# A nanobody against the ATP synthase epsilon chain

A lysine stands out on the strands that form this site on the ATP synthase epsilon chain, a charged side chain in the company of valines, leucines and an isoleucine. The surrounding loops add threonines, asparagines, aspartates and another lysine. The binder is a nanobody of 117 residues.

Target sequence: MLKIKIITKNKTIESNLEANSIIMPTTLGPAGVLNNHDNMVILLNVGIAVVECVNEKRKYLIKNGVCKILNNSITLLCDNCETKEEINIKQAKMDKEKYQKEVDQININKDEYQKSYKKLEEAKFKIMMMEN

Starting nanobody: QVQLVESGGGLVQSGDSLRLSCTASGRISRFAILGWYRQAPGKRRELVADIILEDILEYADSVKGRFTISRDNTKDTVYLQMNSLKPEDTAVYYCNAMTVYSSVSYWGKGTQVTVSS

Structure prediction before any mutation:
Amino acid sequence: MLKIKIITKNKTIESNLEANSIIMPTTLGPAGVLNNHDNMVILLNVGIAVVECVNEKRKYLIKNGVCKILNNSITLLCDNCETKEEINIKQAKMDKEKYQKEVDQININKDEYQKSYKKLEEAKFKIMMMEN
Amino acid sequence: QVQLVESGGGLVQSGDSLRLSCTASGRISRFAILGWYRQAPGKRRELVADIILEDILEYADSVKGRFTISRDNTKDTVYLQMNSLKPEDTAVYYCNAMTVYSSVSYWGKGTQVTVSS
């Protein structure tokens, strides 16, 4: 079985989660890891990581980070990681509307656009997390 | 393709310090993870410390506060400063390097550290 650790700079989200598989948002698209995967370092993108445990699925909103795979040990080192219980859906819906308007501004500069687009993307994933 | 050569091991007394060096035959700035592992007799190889994406540090609980990992990109070298050494730190210490999206990880041949009572 996989041994999964999920940590951020501030806290440990999961210290030793046993799982059959994990699907992660990577910079190369969604990637799945099963038992006996090759050793690898993977760059994480914003999205939803899904861990298949024995009797349940657990979901984590990942912002950015790194995944280290070594001998069935998987360590996700994330800038931020949120569970379903940590998401404020009302705030996420308000954020989506706010940042959609900002992204749609005619004279928005490149830096402002990228900042607002990233926040819009995060808000959309938060809503997606809660709708499953 | 990249060779890692460890140095600085030896026999020391409990409470002493040692500094291990790992010199790469190529640029260490290309690696996403640079680290130190150790293997004591009859035990599995375990993480000691690593540097991830140049500035994220990870330490085994048993060495926190005593060991410090660092890197010098101009010398293509990774260091492990080991303070307050204990007999249980006795092991072969291995340098490790990994790149993103590659199944190849690089290992040195190891350097022996022996800490006597």

Every structure and outcome here is a computed view of the interface, and none comes from an experiment. Residues are numbered sequentially along each chain, without an antibody numbering scheme. Each mutant is built from the best design so far, called the reference, and compared with it. All substitutions are in the binder.

## The CDR3 loop

Y101Q exchanges an aromatic ring in CDR3 for a flexible amide. The starting nanobody has no reliable placement on the target, so Y101 has no assignable partners. Predicted affinity following Y101Q turns out lower. The mutant's position is also uncertain, so contacts offer no explanation. The starting design remains the reference.

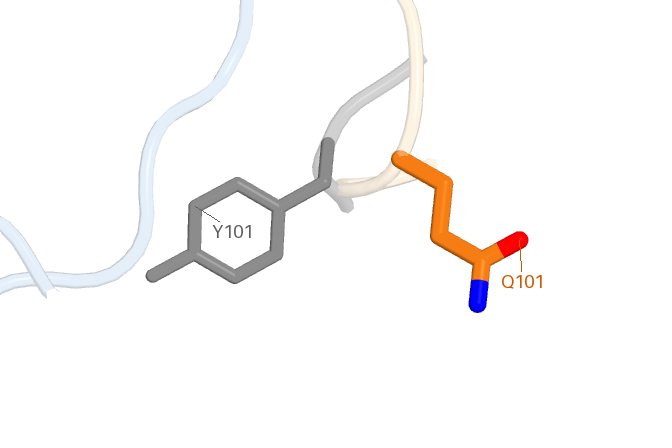
Y101Q, with the old binder laid onto the new pose and no target residue near enough to draw; close-ups show the old side chain in gray, the new one in orange and target residues in blue. Each close-up shows one of several predicted models, with close polar atoms joined by dashes; the text follows the consensus of the predictions, so the two can differ.

V100H puts a larger, polar ring in place of the neighboring valine, whose contacts are equally unknown. Built from the reference, this mutant is predicted to be the weaker binder. Its placement stays unresolved, so whether size or polarity is responsible remains open. V100 stays.

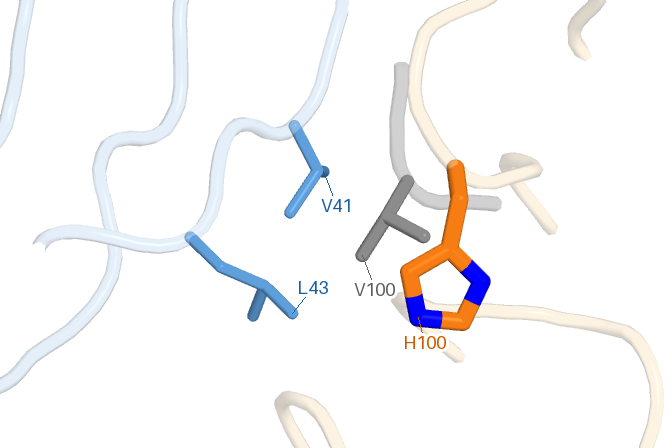
V100H, with target residues V41 and L43.

M98L replaces a flexible methionine, also without defined partners, with a branched leucine. The mutant behaves in the model as a compromised binder. No trustworthy complex emerges to show why, and M98 is retained.

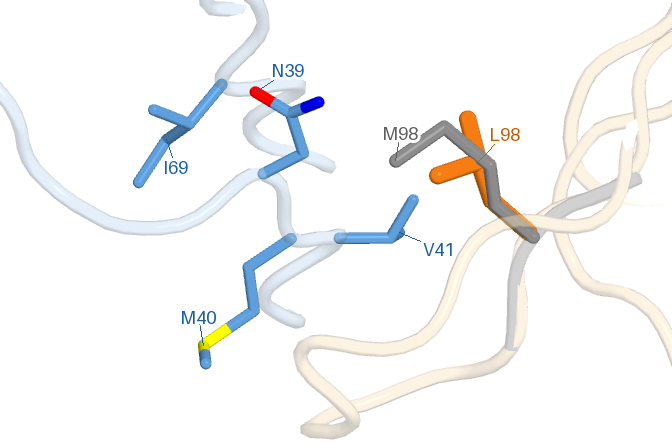
M98L, with target residues N39, M40, V41 and I69.

S103T adds a methyl group to a serine whose surroundings are still undefined. The mutant's predicted grip on the target is about as tight as before. The binding mode remains uncertain, and the substitution is not carried forward.

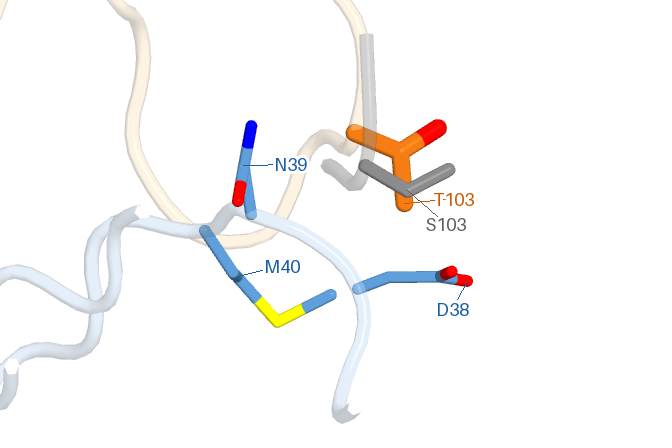
S103T, with target residues D38, N39 and M40.

## CDR2 and CDR3

I56Y brings an aromatic ring and a hydroxyl into CDR2, where the isoleucine has no established contacts. Computed affinity following I56Y turns out higher. The nanobody now takes a defined position, with Y56 resting against target I7, K9 and L77. A broad ring can cover both aliphatic side chains and the hydrocarbon stem of a lysine, which plausibly helps settle the complex. The I56Y mutant becomes the reference.

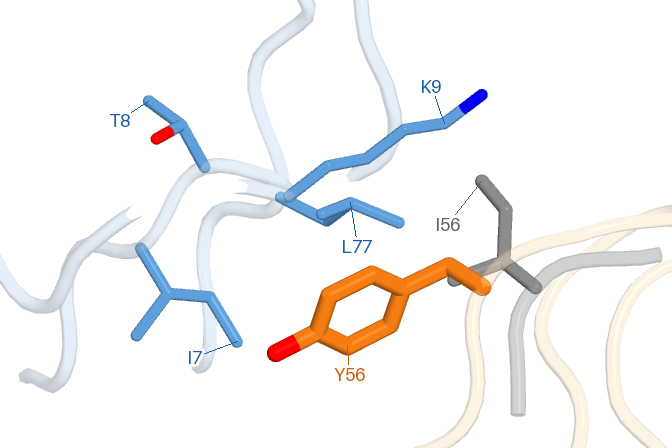
I56Y, with target residues I7, T8, K9 and L77.

S103T is now made in this background, where the serine lies against target D38. The mutant is predicted to be neither stronger nor weaker than the reference. Threonine touches the same aspartate, so its extra methyl apparently finds nothing useful to do. S103 stays.

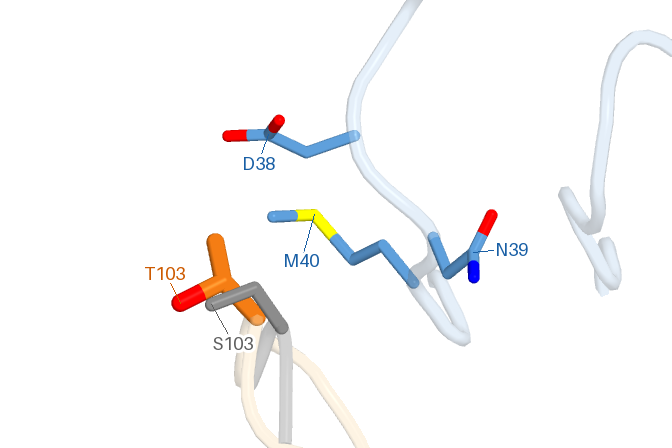
S103T in the I56Y background, with target residues D38, N39 and M40.

Y101T+S103R shortens one CDR3 side chain and makes another long and positive. In the reference, Y101 nestles against target L28, I42 and L43 and hydrogen-bonds to T27 and to the backbones of T27 and L43. Its own backbone pairs with that of target V41, while S103 touches D38.

The mutant behaves in the model as a severely compromised binder. It no longer has a dependable position on the target. Removing so well connected a tyrosine is a likely cause, but the arginine arrives with it and their effects cannot be separated. Both substitutions are dropped.

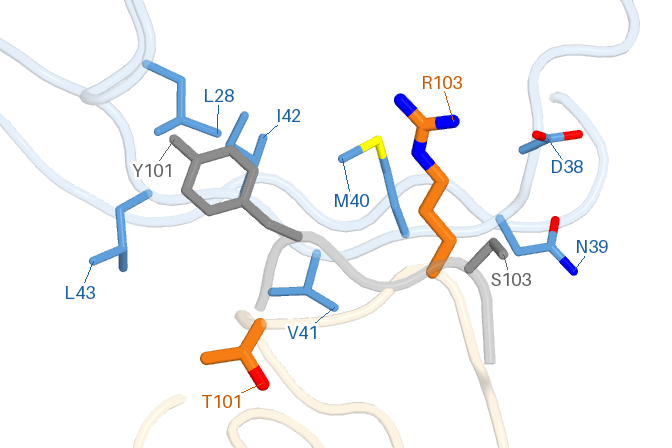
Y101T+S103R, with target residues L28, D38, N39, M40, V41, I42 and L43.

I52R places a charge in CDR2, where the isoleucine sits against target V66 and L77. The mutant's predicted grip is far looser than before. The model cannot place it with confidence. A charged group is probably costly to bury on this nonpolar patch, and nearby target lysines could add repulsion. I52 is retained.

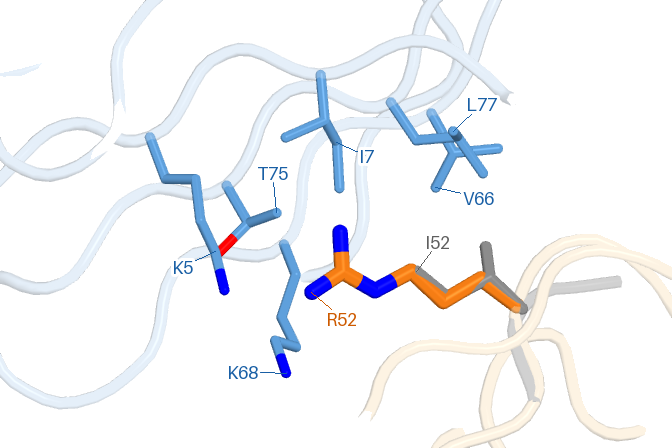
I52R, with the mutant laid onto the earlier design's pose beside target residues K5, I7, V66, K68, T75 and L77.

## CDR1 and CDR2

I33L moves the branch point of a CDR1 side chain that contacts target V41 and K68. Predicted affinity following I33L turns out higher. Leucine keeps the same partners, and the visible changes lie elsewhere: binder Y56 gains contact with target G65, V66 and D79, while binder I52 loses contact with L77. The different shape may let the nanobody seat itself more favorably, although the contacts at position 33 do not explain the gain. The reference now carries I33L+I56Y.

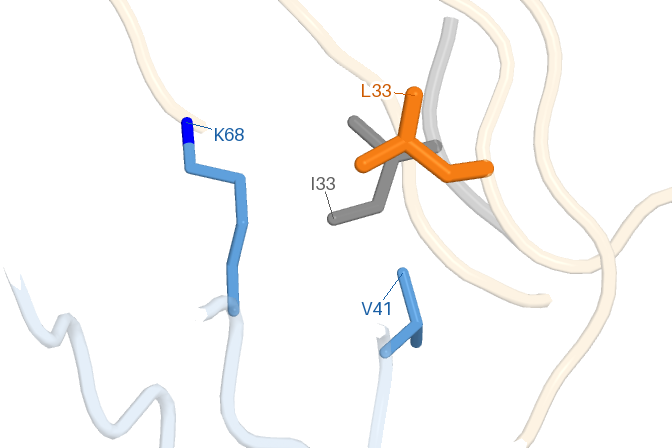
I33L, with target residues V41 and K68.

D55Y replaces a CDR2 aspartate that only grazes target K9. The mutant is expected to bind about as strongly as the reference. Tyrosine merely brushes target D79, and binder I52 regains its contact with L77. Position 55 seems too peripheral for either charge or ring to matter much. D55 stays.

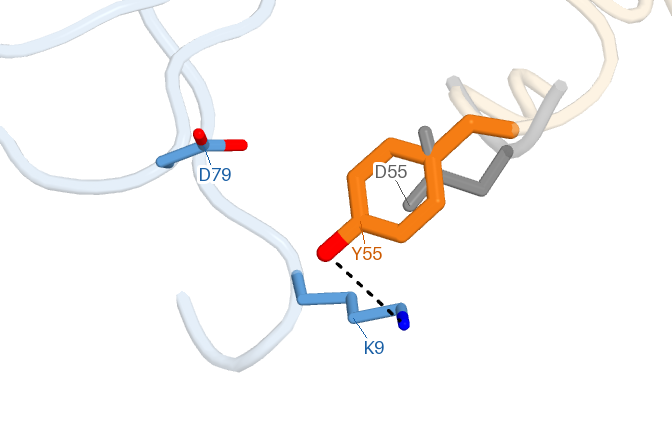
D55Y, with target residues K9 and D79.

## CDR3 along the target strand

T99R+V100A lengthens one side chain and trims the next. T99 makes only glancing contact with target V41, and V100 leans on target L43. The mutant behaves in the model as an improved binder.

R99 still just skims V41, and A100 still meets L43. Elsewhere, binder Y37 loses contact with target L70, and binder E58 loses a salt bridge to target K5. These contacts do not account for the improvement. A smaller residue at 100 might let the loop lie closer, but neither substitution is tested alone, so the credit belongs to the pair. Both join the reference.

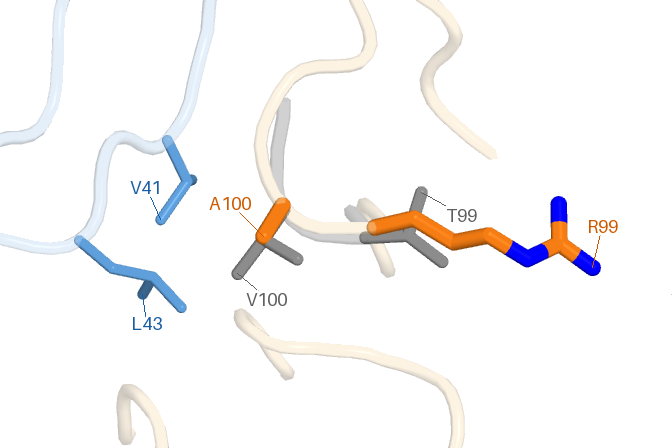
T99R+V100A, with target residues V41 and L43.

Y101L keeps a hydrophobic side chain while removing the ring and hydroxyl. Here the tyrosine contacts target T26, L28, I42 and L43, with its hydrogen bonds to T27, L43 and V41 in place. The mutant's predicted grip is much looser than before.

Leucine preserves the backbone pairing with V41 and still touches L28 and I42. It loses the packing against T26 and L43 and the hydrogen bonds to T27 and L43, and binder A100 also comes off L43. Binder I52 gains contact with target K68 and binder E58 recovers its salt bridge to K5, evidently without compensating.

The site seems to need both the bulk of the ring and a hydrogen-bonding group at its far end. That reading also fits the poorer predictions with glutamine and threonine, which are polar but have no ring. Y101 is retained.

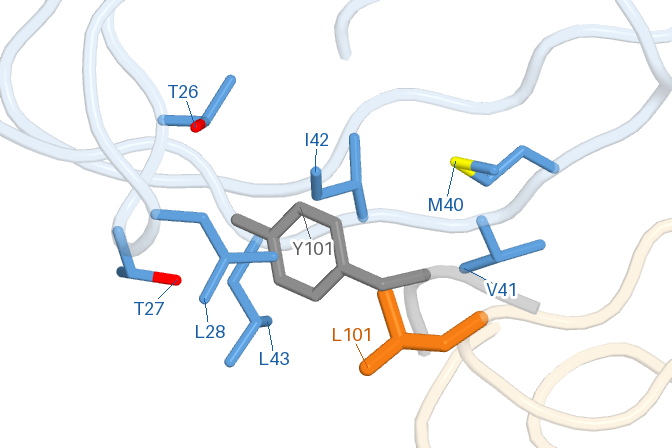
Y101L, with target residues T26, T27, L28, M40, V41, I42 and L43.

S103T is made in the current reference, where the serine still adjoins target D38. Computed affinity following the substitution is essentially unchanged. Threonine keeps that contact, and the agreement across backgrounds suggests that the two small hydroxyl side chains are interchangeable here. The reference keeps serine.

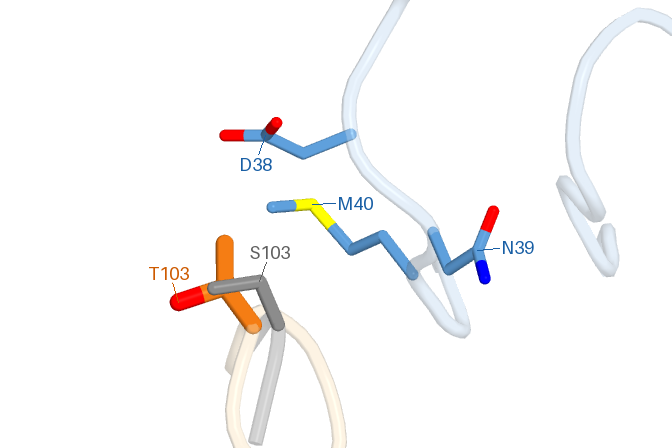
S103T in the background carrying T99R+V100A, with target residues D38, N39 and M40.

## The CDR2 face

L53R introduces a long, charged side chain where leucine lies across target L43 and V66. The mutant is predicted to be no stronger or weaker than the reference. Arginine keeps both contacts and adds a hydrogen bond to the backbone of target G65. Its hydrocarbon stem probably stands in for leucine, while the new bond may only repay the cost of displacing water. L53 stays.

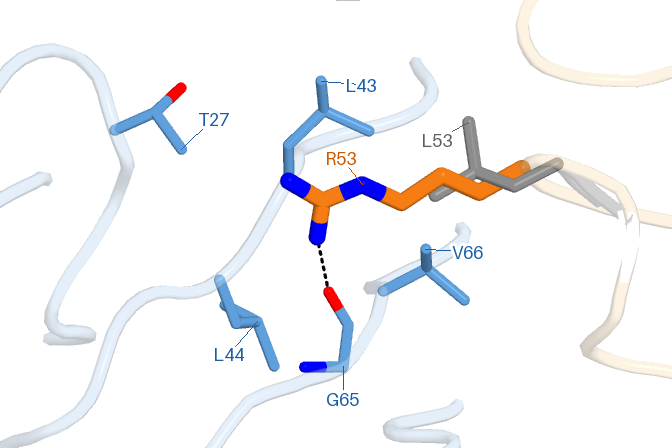
L53R, with target residues T27, L43, L44, G65 and V66.

I52Q puts a neutral amide in place of the isoleucine that contacts target V66. The mutant behaves in the model as a badly compromised binder. Glutamine still reaches V66, binder A32 gains contact with target V41, and binder D55 forms a salt bridge with target K9, so lost contacts are not the explanation. Taken with I52R, the result suggests that this spot disfavors polar groups, charged or not, and suits a compact hydrophobic shape. I52 is retained.

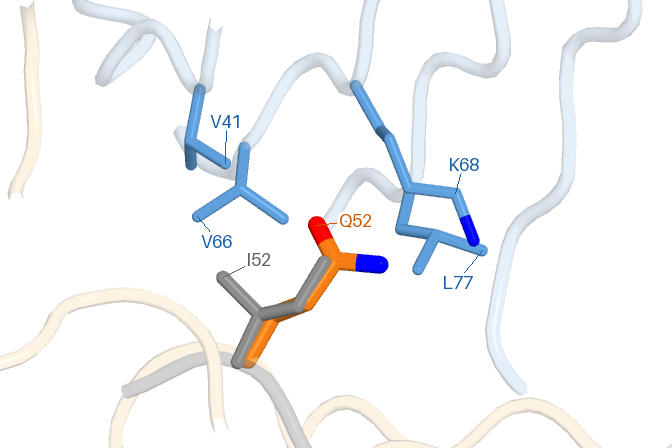
I52Q, with target residues V41, V66, K68 and L77.

D50Q+R99F removes a negative charge from CDR2 and a positive one from CDR3. D50 forms a salt bridge with target K68, while R99 only skims target V41. The mutant's predicted grip is far looser than before.

Q50 hardly reaches K68, F99 has no persistent partner, and binder M98 loses contact with V41. New contacts from binder A32 to V41 and from binder D55 to K9 do not appear to make up for this. Leaving K68 without the aspartate is a plausible cause, but phenylalanine could also disturb CDR3, and the two are not separated. Neither is kept.

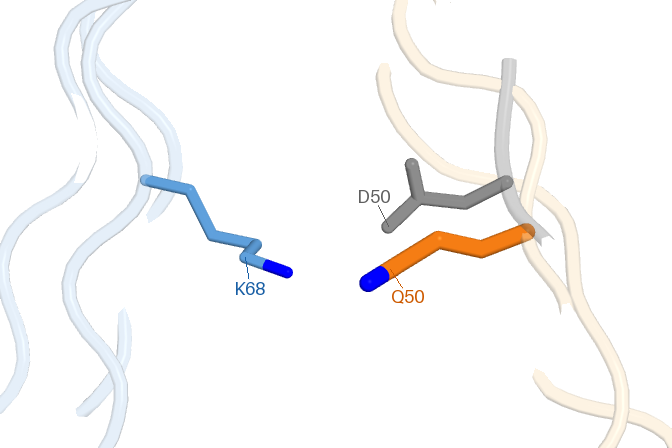
D50Q from the D50Q+R99F mutant, with target residue K68.

## The whole interface

The best design carries I33L+I56Y+T99R+V100A. It is predicted to bind far better than the starting nanobody, and its modelled interface is moderately confident.

Final nanobody: QVQLVESGGGLVQSGDSLRLSCTASGRISRFALLGWYRQAPGKRRELVADIILEDYLEYADSVKGRFTISRDNTKDTVYLQMNSLKPEDTAVYYCNAMRAYSSVSYWGKGTQVTVSS

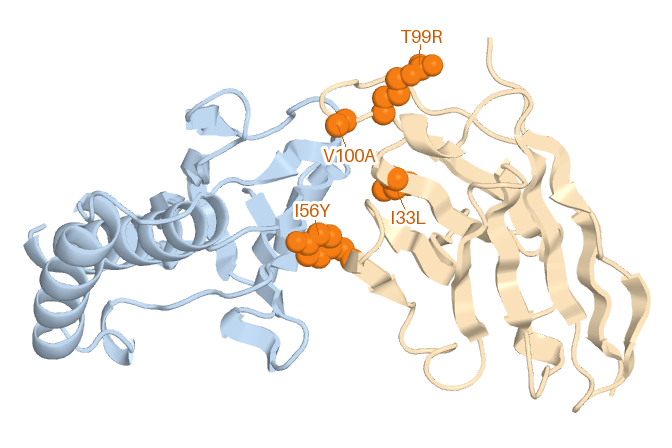
The final complex, with the target in pale blue, the binder in pale orange and side chains that differ from the start as orange spheres.

The predictions favor tyrosines in both CDR3 and CDR2. Binder Y101 fills the space among target T26, L28, I42 and L43, hydrogen-bonds to T27 and the nearby main chain, and pairs its backbone with V41. Binder Y56 covers target G65, V66, L77 and D79, and hydrogen-bonds to D79.

Between them, the modelled interface favors aliphatic side chains: leucine at binder position 33 against target V41 and K68, and isoleucine at 52 against V66. Binder M98 lies along target N39, M40 and V41. A100 meets target L43 and is favored together with R99. Target K68 forms salt bridges with binder D50 and E58, and the latter also touches L77. Keeping these acids looks prudent, although neither is tested alone.

Other binder positions allow some choice, with similar predicted binding for leucine or arginine at 53, aspartate or tyrosine at 55, and serine or threonine at 103. The predictions argue against smaller, non-aromatic residues at 101, polar or charged residues at 52, and the D50Q+R99F combination. They also give no reason to chase extra hydrogen bonds or salt bridges at the margins at the expense of the central fit.